The target was the protein-export chaperone SecB from Enterococcus faecalis.

Target sequence: MATITFKEYYLDKITYKENENYNQESENPLKISTNFNSDILFSKDNVLVSIEAELGDFGDEDCPFKLEVSLNGYFKYTVDKDDSNDVEQLKQLVTQNALAILYPYLRNVVSDVTLKSNRFPAYILPVMNIAELMKKKDSIKIYDIEDLKSND

Starting nanobody, numbered sequentially: EVQLVESGGGLVQAGGSLRLFCAASGFTFSRYDMAWLRQAPGKRREWVAYILTEYFPFYADSVRDRFTISRDNAKNTVSLQMNSLKPEDTAIYFCAALPKFSAGLHIGELRPLHWGQGTQVTVSS

This is the structural model for those sequences.
């Protein structure tokens, strides 16, 4: 079992651009695709979680904009005594909890940025189990500091 | 031209302390993660400490709680405070610059892009 402590998050990147291919005369509903990626760096007692949301597709005439947001979250974690153990399972559990903590912050940033455009309705990311969604899409990559290349 | 210049190495008795410094130039320092690596005689080079552009540190288990990495993005410096030194810490210590860790970065890109010349640390028993 692991206990995770959220220390802080920070914004890494925001990129917002209106879609030049958007059909302003269209009466179709706005279409905003979403994709998530996460890269995660572990050491023995801490983890950095980077999550990126990509919203929109310039090739879709019903899509009003493209938005990319990347957040980083820094966490500490402790492991109850468990020296026999499936390290990969531990990392998956810590990852799941960290993403669940960060996702509401990502939702807030997306809604704030889209609202401030003052051209289209604010977009609000849905309430969901983001970790399960991303796991099913194989969009989470986990690294350990001990795996970084050091020879040359 | 990119340069990383280490200093602060020397001879110290076991249990002692040293502080290493690395001065960086020729690149946008605040856009790179920084690290200290070391190479003992006859051994492979190994990671010691890694620090993000945002000042969050990561340590190898062998040095955790004894070493402290820090950086100053305004002065383009990174340092390594080494306490409770052991003979096993004897090595040439290198400062290195790495691509910033972020979503979408492949692990093959998390490797040193630039190296310093190294500074010798010798811990006598």
């Amino acid at each position: 079992m692991a206990t995770i402590t959220f220390k802080e998050y920070y914004l890494d990147k925001i990129t917002y651009k209106e879609n030049e291919n958007y059909n302003q005369e269209s009466e179709n509903p706005l279409k905003i695709s979403t994709n998530f990626n996460s890269d995660i760096l572990f050491s023995k007692d801490n983890v950095l979680v980077s999550i990126e949301a990509e919203l929109g597709d310039f090739g879709d005439e019903d899509c009003p904009f493209k938005l990319e947001v990347s957040l980083n979250g820094y966490f500490k974690y402790t492991v109850d005594k468990d020296d026999s153990n499936d390290v990969e399972q531990l990392k998956q559990l810590v990852t799941q909890n960290a993403l669940a903590i960060l996702y509401p912050y990502l939702r807030n940033v997306v809604s704030d940025v889209t609202l401030k455009s003052n051209r289209f309705p604010a977009y609000i990311l849905p309430v969901m189990n983001i970790a399960e969604l991303m796991k099913k899409k194989d969009s989470i990559k986990i690294y350990d500091i001990e795996d970084l290349k050091s020879n040359d | 031209e990119v340069q990383l210049v280490e200093s602060g190495g020397g001879l110290v008795q076991a249990g002692g302390s040293l502080r290493l410094f690395c001065a960086a130039s020729g690149f946008t320092f605040s856009r790179y993660d920084m690290a200290w690596l070391r190479q003992a005689p006859g051994k492979r080079r190994e990671w010691v400490a890694y620090i993000l552009t945002e000042y969050f540190p990561f340590y190898a288990d062998s040095v955790r709680d004894r070493f402290t990495i820090s950086r100053d993005n305004a002065k383009n410096t990174v340092s390594l405070q080494m306490n409770s030194l052991k003979p096993e810490d004897t090595a040439i210590y290198f400062c290195a610059a790495l691509p910033k860790f972020s979503a979408g970065l492949h692990i093959g890109e998390l490797r040193p892009l630039h190296w310093g010349q190294g500074t010798q640390v010798t811990v006598s028993s």

Every statement about binding here rests on a predicted interface, with structures and outcomes alike computed rather than measured.

## Round 1: position 104

The first mutation was G to S at position 104 in CDR3, where the glycine backbone had hydrogen-bonded to target D39. It was predicted to boost binding greatly, and the variant became the working design. Serine had no stable partner, but binder H106 took up a bond to D39 and binder W47 reached target I145. The benefit was probably indirect, through a change in loop shape.

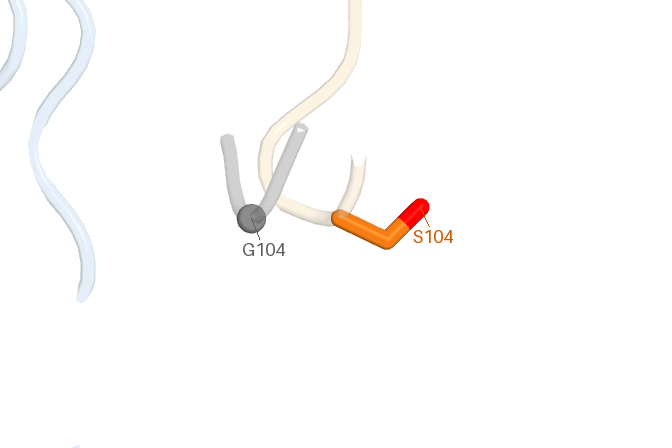
G to S at position 104, with the old binder overlaid on the new pose, the old residue gray, the new orange, and no target residue (blue elsewhere) near enough to draw. Only one of the repeated predictions is pictured each time, with dashes for its possible hydrogen bonds; the text follows the consensus of the predictions, so the two can differ.

## Round 2: position 58

In CDR2, F to Y at position 58 altered a ring lying against target L41, S43, N46, V47 and L48. The variant ranked far lower. It could not be placed reliably on SecB, perhaps because the site had no room for the added hydroxyl.

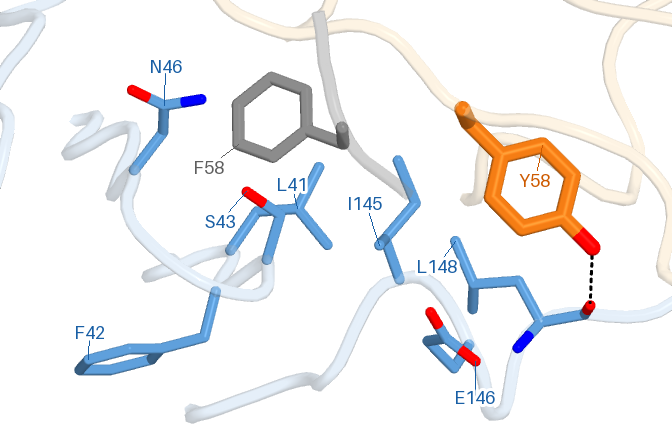
F to Y at position 58, with target L41, S43, N46 and I145.

## Round 3: position 101

F to M at position 101 replaced a CDR3 ring that touched target L48, S50 and N72. This was predicted to diminish binding sharply. No dependable pose emerged, suggesting that flexible methionine could not stand in for a flat, rigid ring.

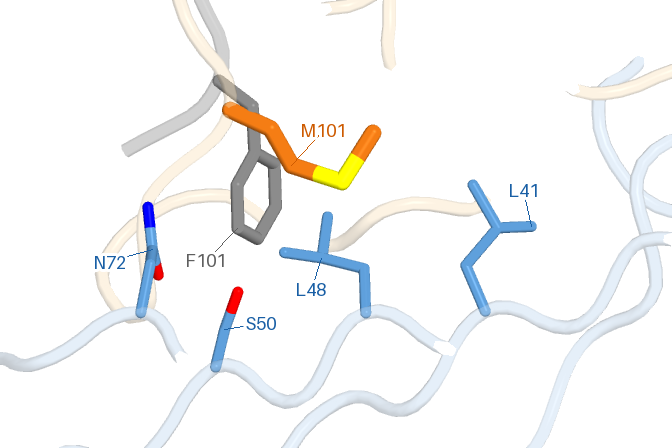
F to M at position 101, with target L41, L48, S50 and N72.

## Round 4: position 108

G to K at position 108 changed a CDR3 residue that grazed target Y143 and K149. The variant ranked higher and was carried forward. Lysine only brushed target K141 and Y143, while binder W47 traded a hydrogen bond to target K149 for one to E146. Replacing a flexible glycine may have steadied the loop.

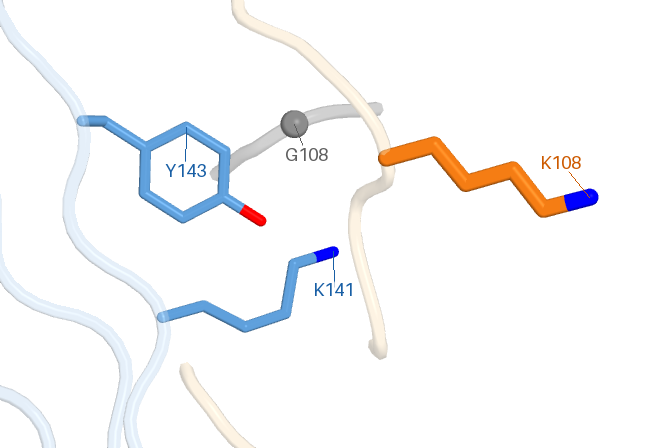
G to K at position 108, with target K141 and Y143.

## Round 5: positions 54 and 109

E to P at position 54 in CDR2 came with E to R at position 109 in CDR3. Binder E54 had hydrogen-bonded to target Y10, and binder E109 had rested against target K149. The pair ranked far lower. Proline still touched Y10 but could not make the side-chain bond, and arginine left K149, possibly through charge repulsion. Either mutation could have been responsible.

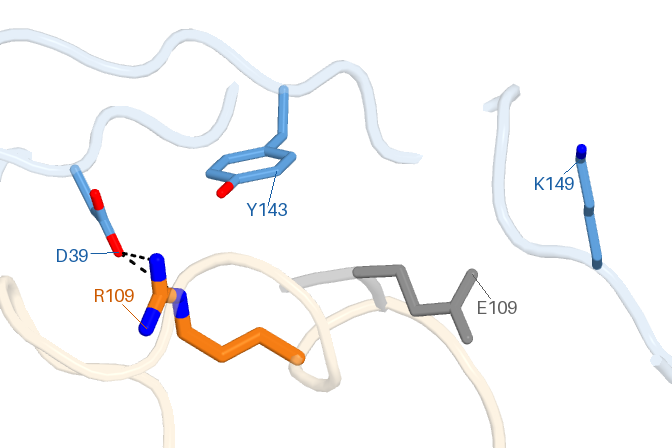
E to R at position 109, with target D39, Y143 and K149.

## Round 6: position 50

Y to H at position 50 shrank a CDR2 ring that covered target I145 and L148. Predicted binding diminished steeply. Histidine kept only a faint contact with I145, and binder L98 also lost L148. These hydrophobic residues likely needed the larger, less polar ring.

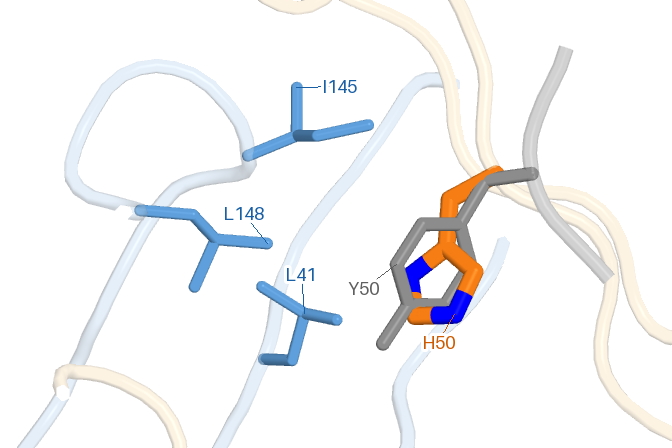
Y to H at position 50, with target L41, I145 and L148.

## Round 7: position 103

A to Y at position 103 enlarged a CDR3 residue nestled among target N37, S38, D39, S50 and I51, its backbone bonded to S50. The result ranked far below the working design. Tyrosine lost those contacts and merely skimmed target D12, suggesting that it was too bulky for the site.

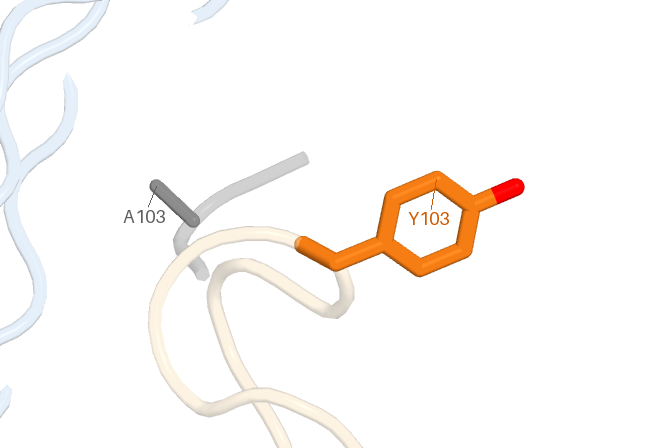
A to Y at position 103, with the old binder overlaid on the new pose and no target residue within drawing range.

## Round 8: positions 58 and 112

This round combined F to D at position 58 with P to D at position 112 in CDR3. The phenylalanine had touched target S43, N46 and Y74, and the proline target L148. Together they were predicted to diminish binding severely. The pose became uncertain, plausibly because charges replaced nonpolar contact residues, though neither mutation was tested alone.

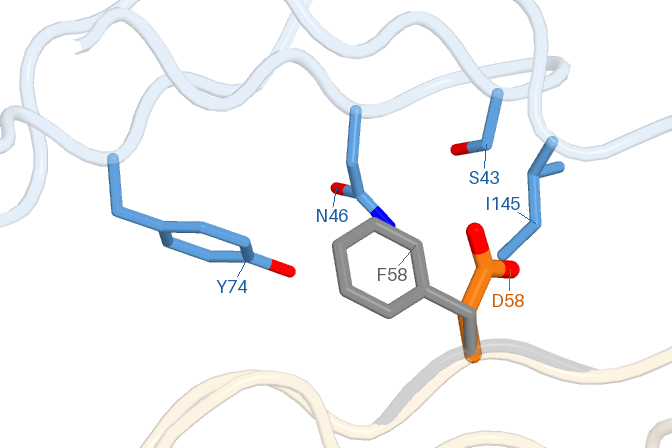
F to D at position 58, overlaid on the earlier pose, with target S43, N46, Y74 and I145.

## Round 9: position 110

L to E at position 110 changed a CDR3 residue that lay against target L41, Y143 and L148 and paired backbones with target K149. It ranked much lower. Glutamate made only glancing contacts, and the backbone bond disappeared. Burying a charge in this hydrophobic cluster was probably too costly.

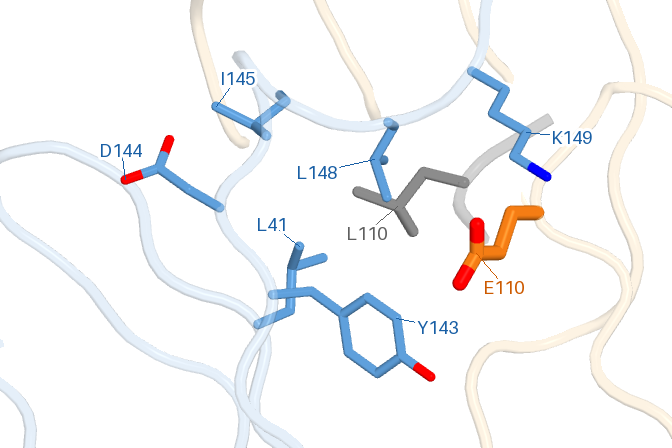
L to E at position 110, with target L41, Y143, L148 and K149.

## Round 10: positions 101 and 106

F to Y at position 101 accompanied H to K at position 106, both in CDR3. The phenylalanine had contacted target D39, I40, L41, L48, S50, N72 and Y143, whereas the histidine only grazed target E52. Binding was predicted to diminish greatly. The pose shifted, with tyrosine hydrogen-bonding to S50 but losing D39 through L41 and Y143. Its hydroxyl may have redirected the ring, although lysine's share was unresolved.

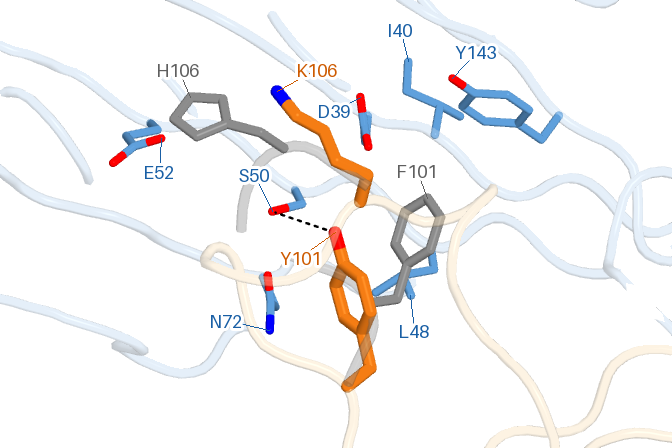
F to Y at position 101 and H to K at position 106, with target D39, L48, S50, E52 and N72.

## Round 11: positions 52 and 113

L to T at position 52 in CDR2 was paired with L to D at position 113 in CDR3. Binder L52 had touched target L48, while binder L113 had no lasting partner. The variant ranked higher and became the working design. Threonine hydrogen-bonded to target Y74, binder E54 gained bonds to target N72 and Y74, and the aspartate stayed unengaged. The new polar network was a plausible cause, but an indirect effect from position 113 remained possible.

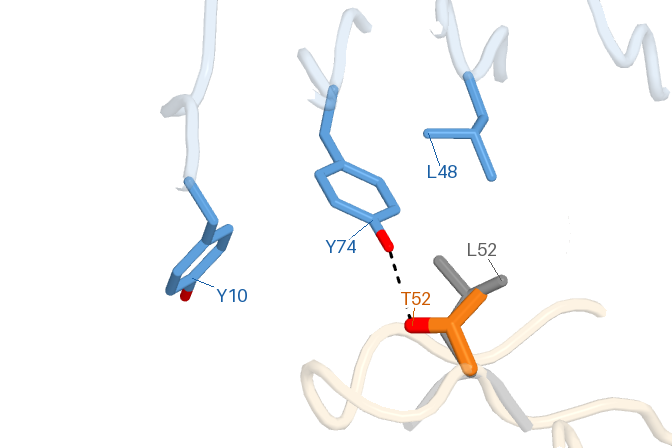
L to T at position 52, with target Y10, L48 and Y74.

## Round 12: positions 104 and 111

In CDR3, S to N at position 104 joined R to T at position 111. Serine had brushed target D12, K13, E52 and S70, and arginine had lain along target K149 and bonded to the backbone of D152. The combination ranked lower. Asparagine settled against K13, but threonine scarcely reached target N151. The lost hold on SecB's C-terminal tail may have outweighed the new contact.

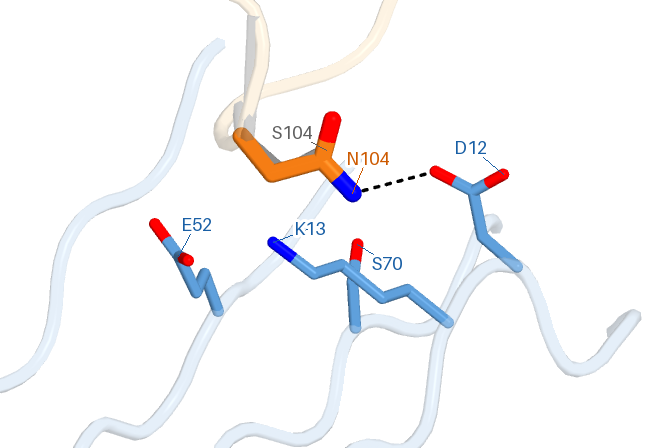
S to N at position 104, with target D12, K13, E52 and S70.

## Round 13: positions 54 and 104

E to L at position 54 came with S to E at position 104. The old glutamate had bonded to target N72 and Y74, while serine sat loosely near target K13. A large drop in predicted binding followed. Binder E104 formed a salt bridge with K13, but leucine retained only target Y10. Breaking the CDR2 polar network was a likely cause, though not an isolated one.

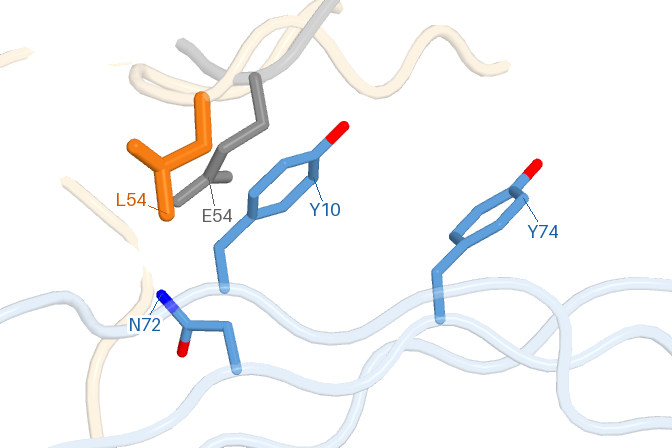
E to L at position 54, with target Y10, N72 and Y74.

## Round 14: position 108

K to R at position 108 swapped a residue in light contact with target K141 and Y143. The ranking was essentially unchanged, and lysine stayed. Arginine made the same faint contacts, consistent with a peripheral site accepting either side chain.

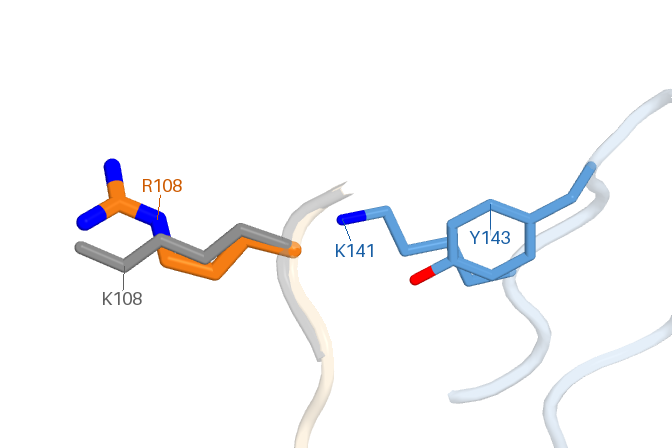
K to R at position 108, with target K141 and Y143.

## Round 15: positions 103 and 109

A to P at position 103 was combined with E to N at position 109. The alanine backbone had bonded to target S50, and glutamate had touched target K149. This variant ranked lower. Proline, which lacks a backbone NH, stayed in the site without that bond. Asparagine engaged target D39 and Y143, while binder I107 lost Y143. Either loss might have contributed.

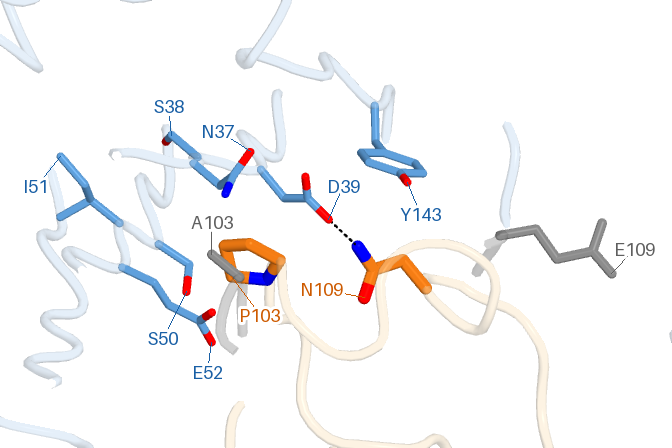
A to P at position 103 and E to N at position 109, with target N37, D39, S50 and Y143.

## Round 16: position 58

F to Y at position 58 was tried on the updated working design, where the ring touched target S43 and N46. It was predicted to diminish binding heavily. Again no reliable pose formed, so the apparent intolerance of a hydroxyl had outlasted the intervening mutations.

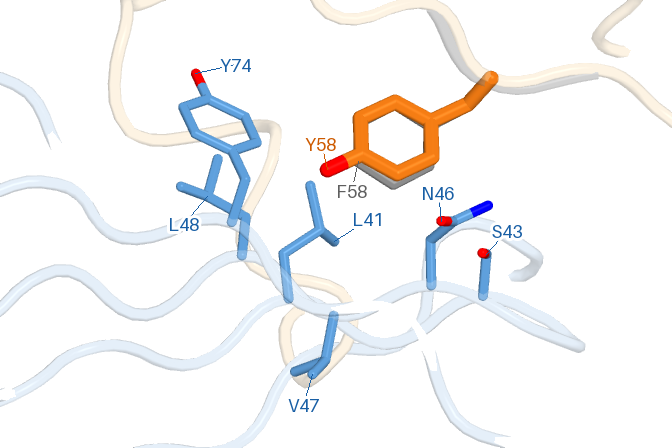
F to Y at position 58, overlaid on the earlier pose, with target L41, S43, N46, L48 and Y74.

## Round 17: positions 104 and 109

S to Q at position 104 accompanied E to D at position 109. Serine had sat lightly by target D12 and K13, and glutamate against target K149. The pair ranked lower. Aspartate kept K149 and glutamine grazed target D39, but binder A103 lost target N37, S38 and its bond to S50, hinting at a displaced loop.

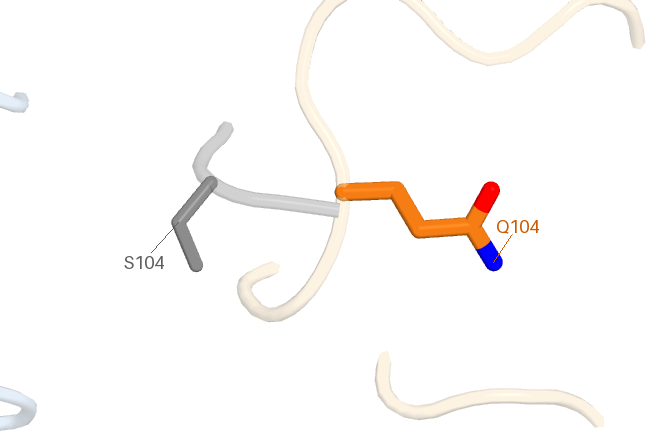
S to Q at position 104, with the old binder overlaid on the new pose and no target residue close enough to show.

## What the predictions favored

The best design came from round 11 and ranked far above the start, carrying T52, S104, K108 and D113.

Final sequence: EVQLVESGGGLVQAGGSLRLFCAASGFTFSRYDMAWLRQAPGKRREWVAYITTEYFPFYADSVRDRFTISRDNAKNTVSLQMNSLKPEDTAIYFCAALPKFSASLHIKELRPDHWGQGTQVTVSS

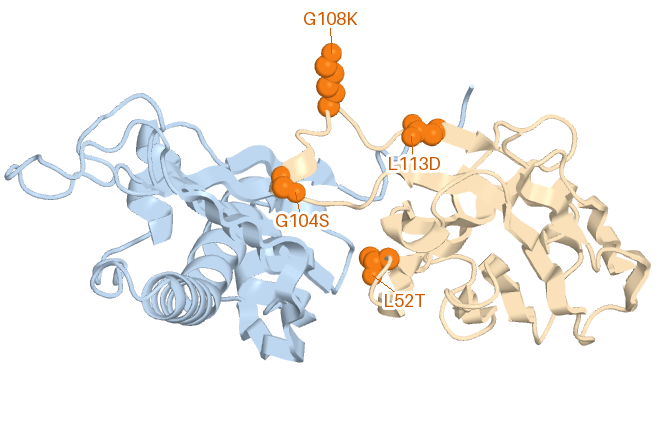
The final complex, with SecB pale blue, the nanobody pale orange and the side chains that differ from the start as orange spheres.

Across SecB's strands and adjoining loop, the predictions favored phenylalanine at binder positions 58 and 101, and a small residue with a free backbone NH at 103. Around target L148, they favored the hydrophobic cover of binder Y50 and L110, flanked by W47 and P112. Polar binder residues T52 and E54 appeared to suit target Y74, and binder E109 and R111 the tail, although that evidence came from paired mutations. Serine at 104 and lysine at 108 outranked glycine despite little direct contact, and arginine served about equally at 108.

The predictions most clearly disfavored tyrosine at binder position 58 or 103, methionine at 101, histidine at 50 and glutamate at 110. Every paired variant with a residue larger than serine at 104 also ranked lower.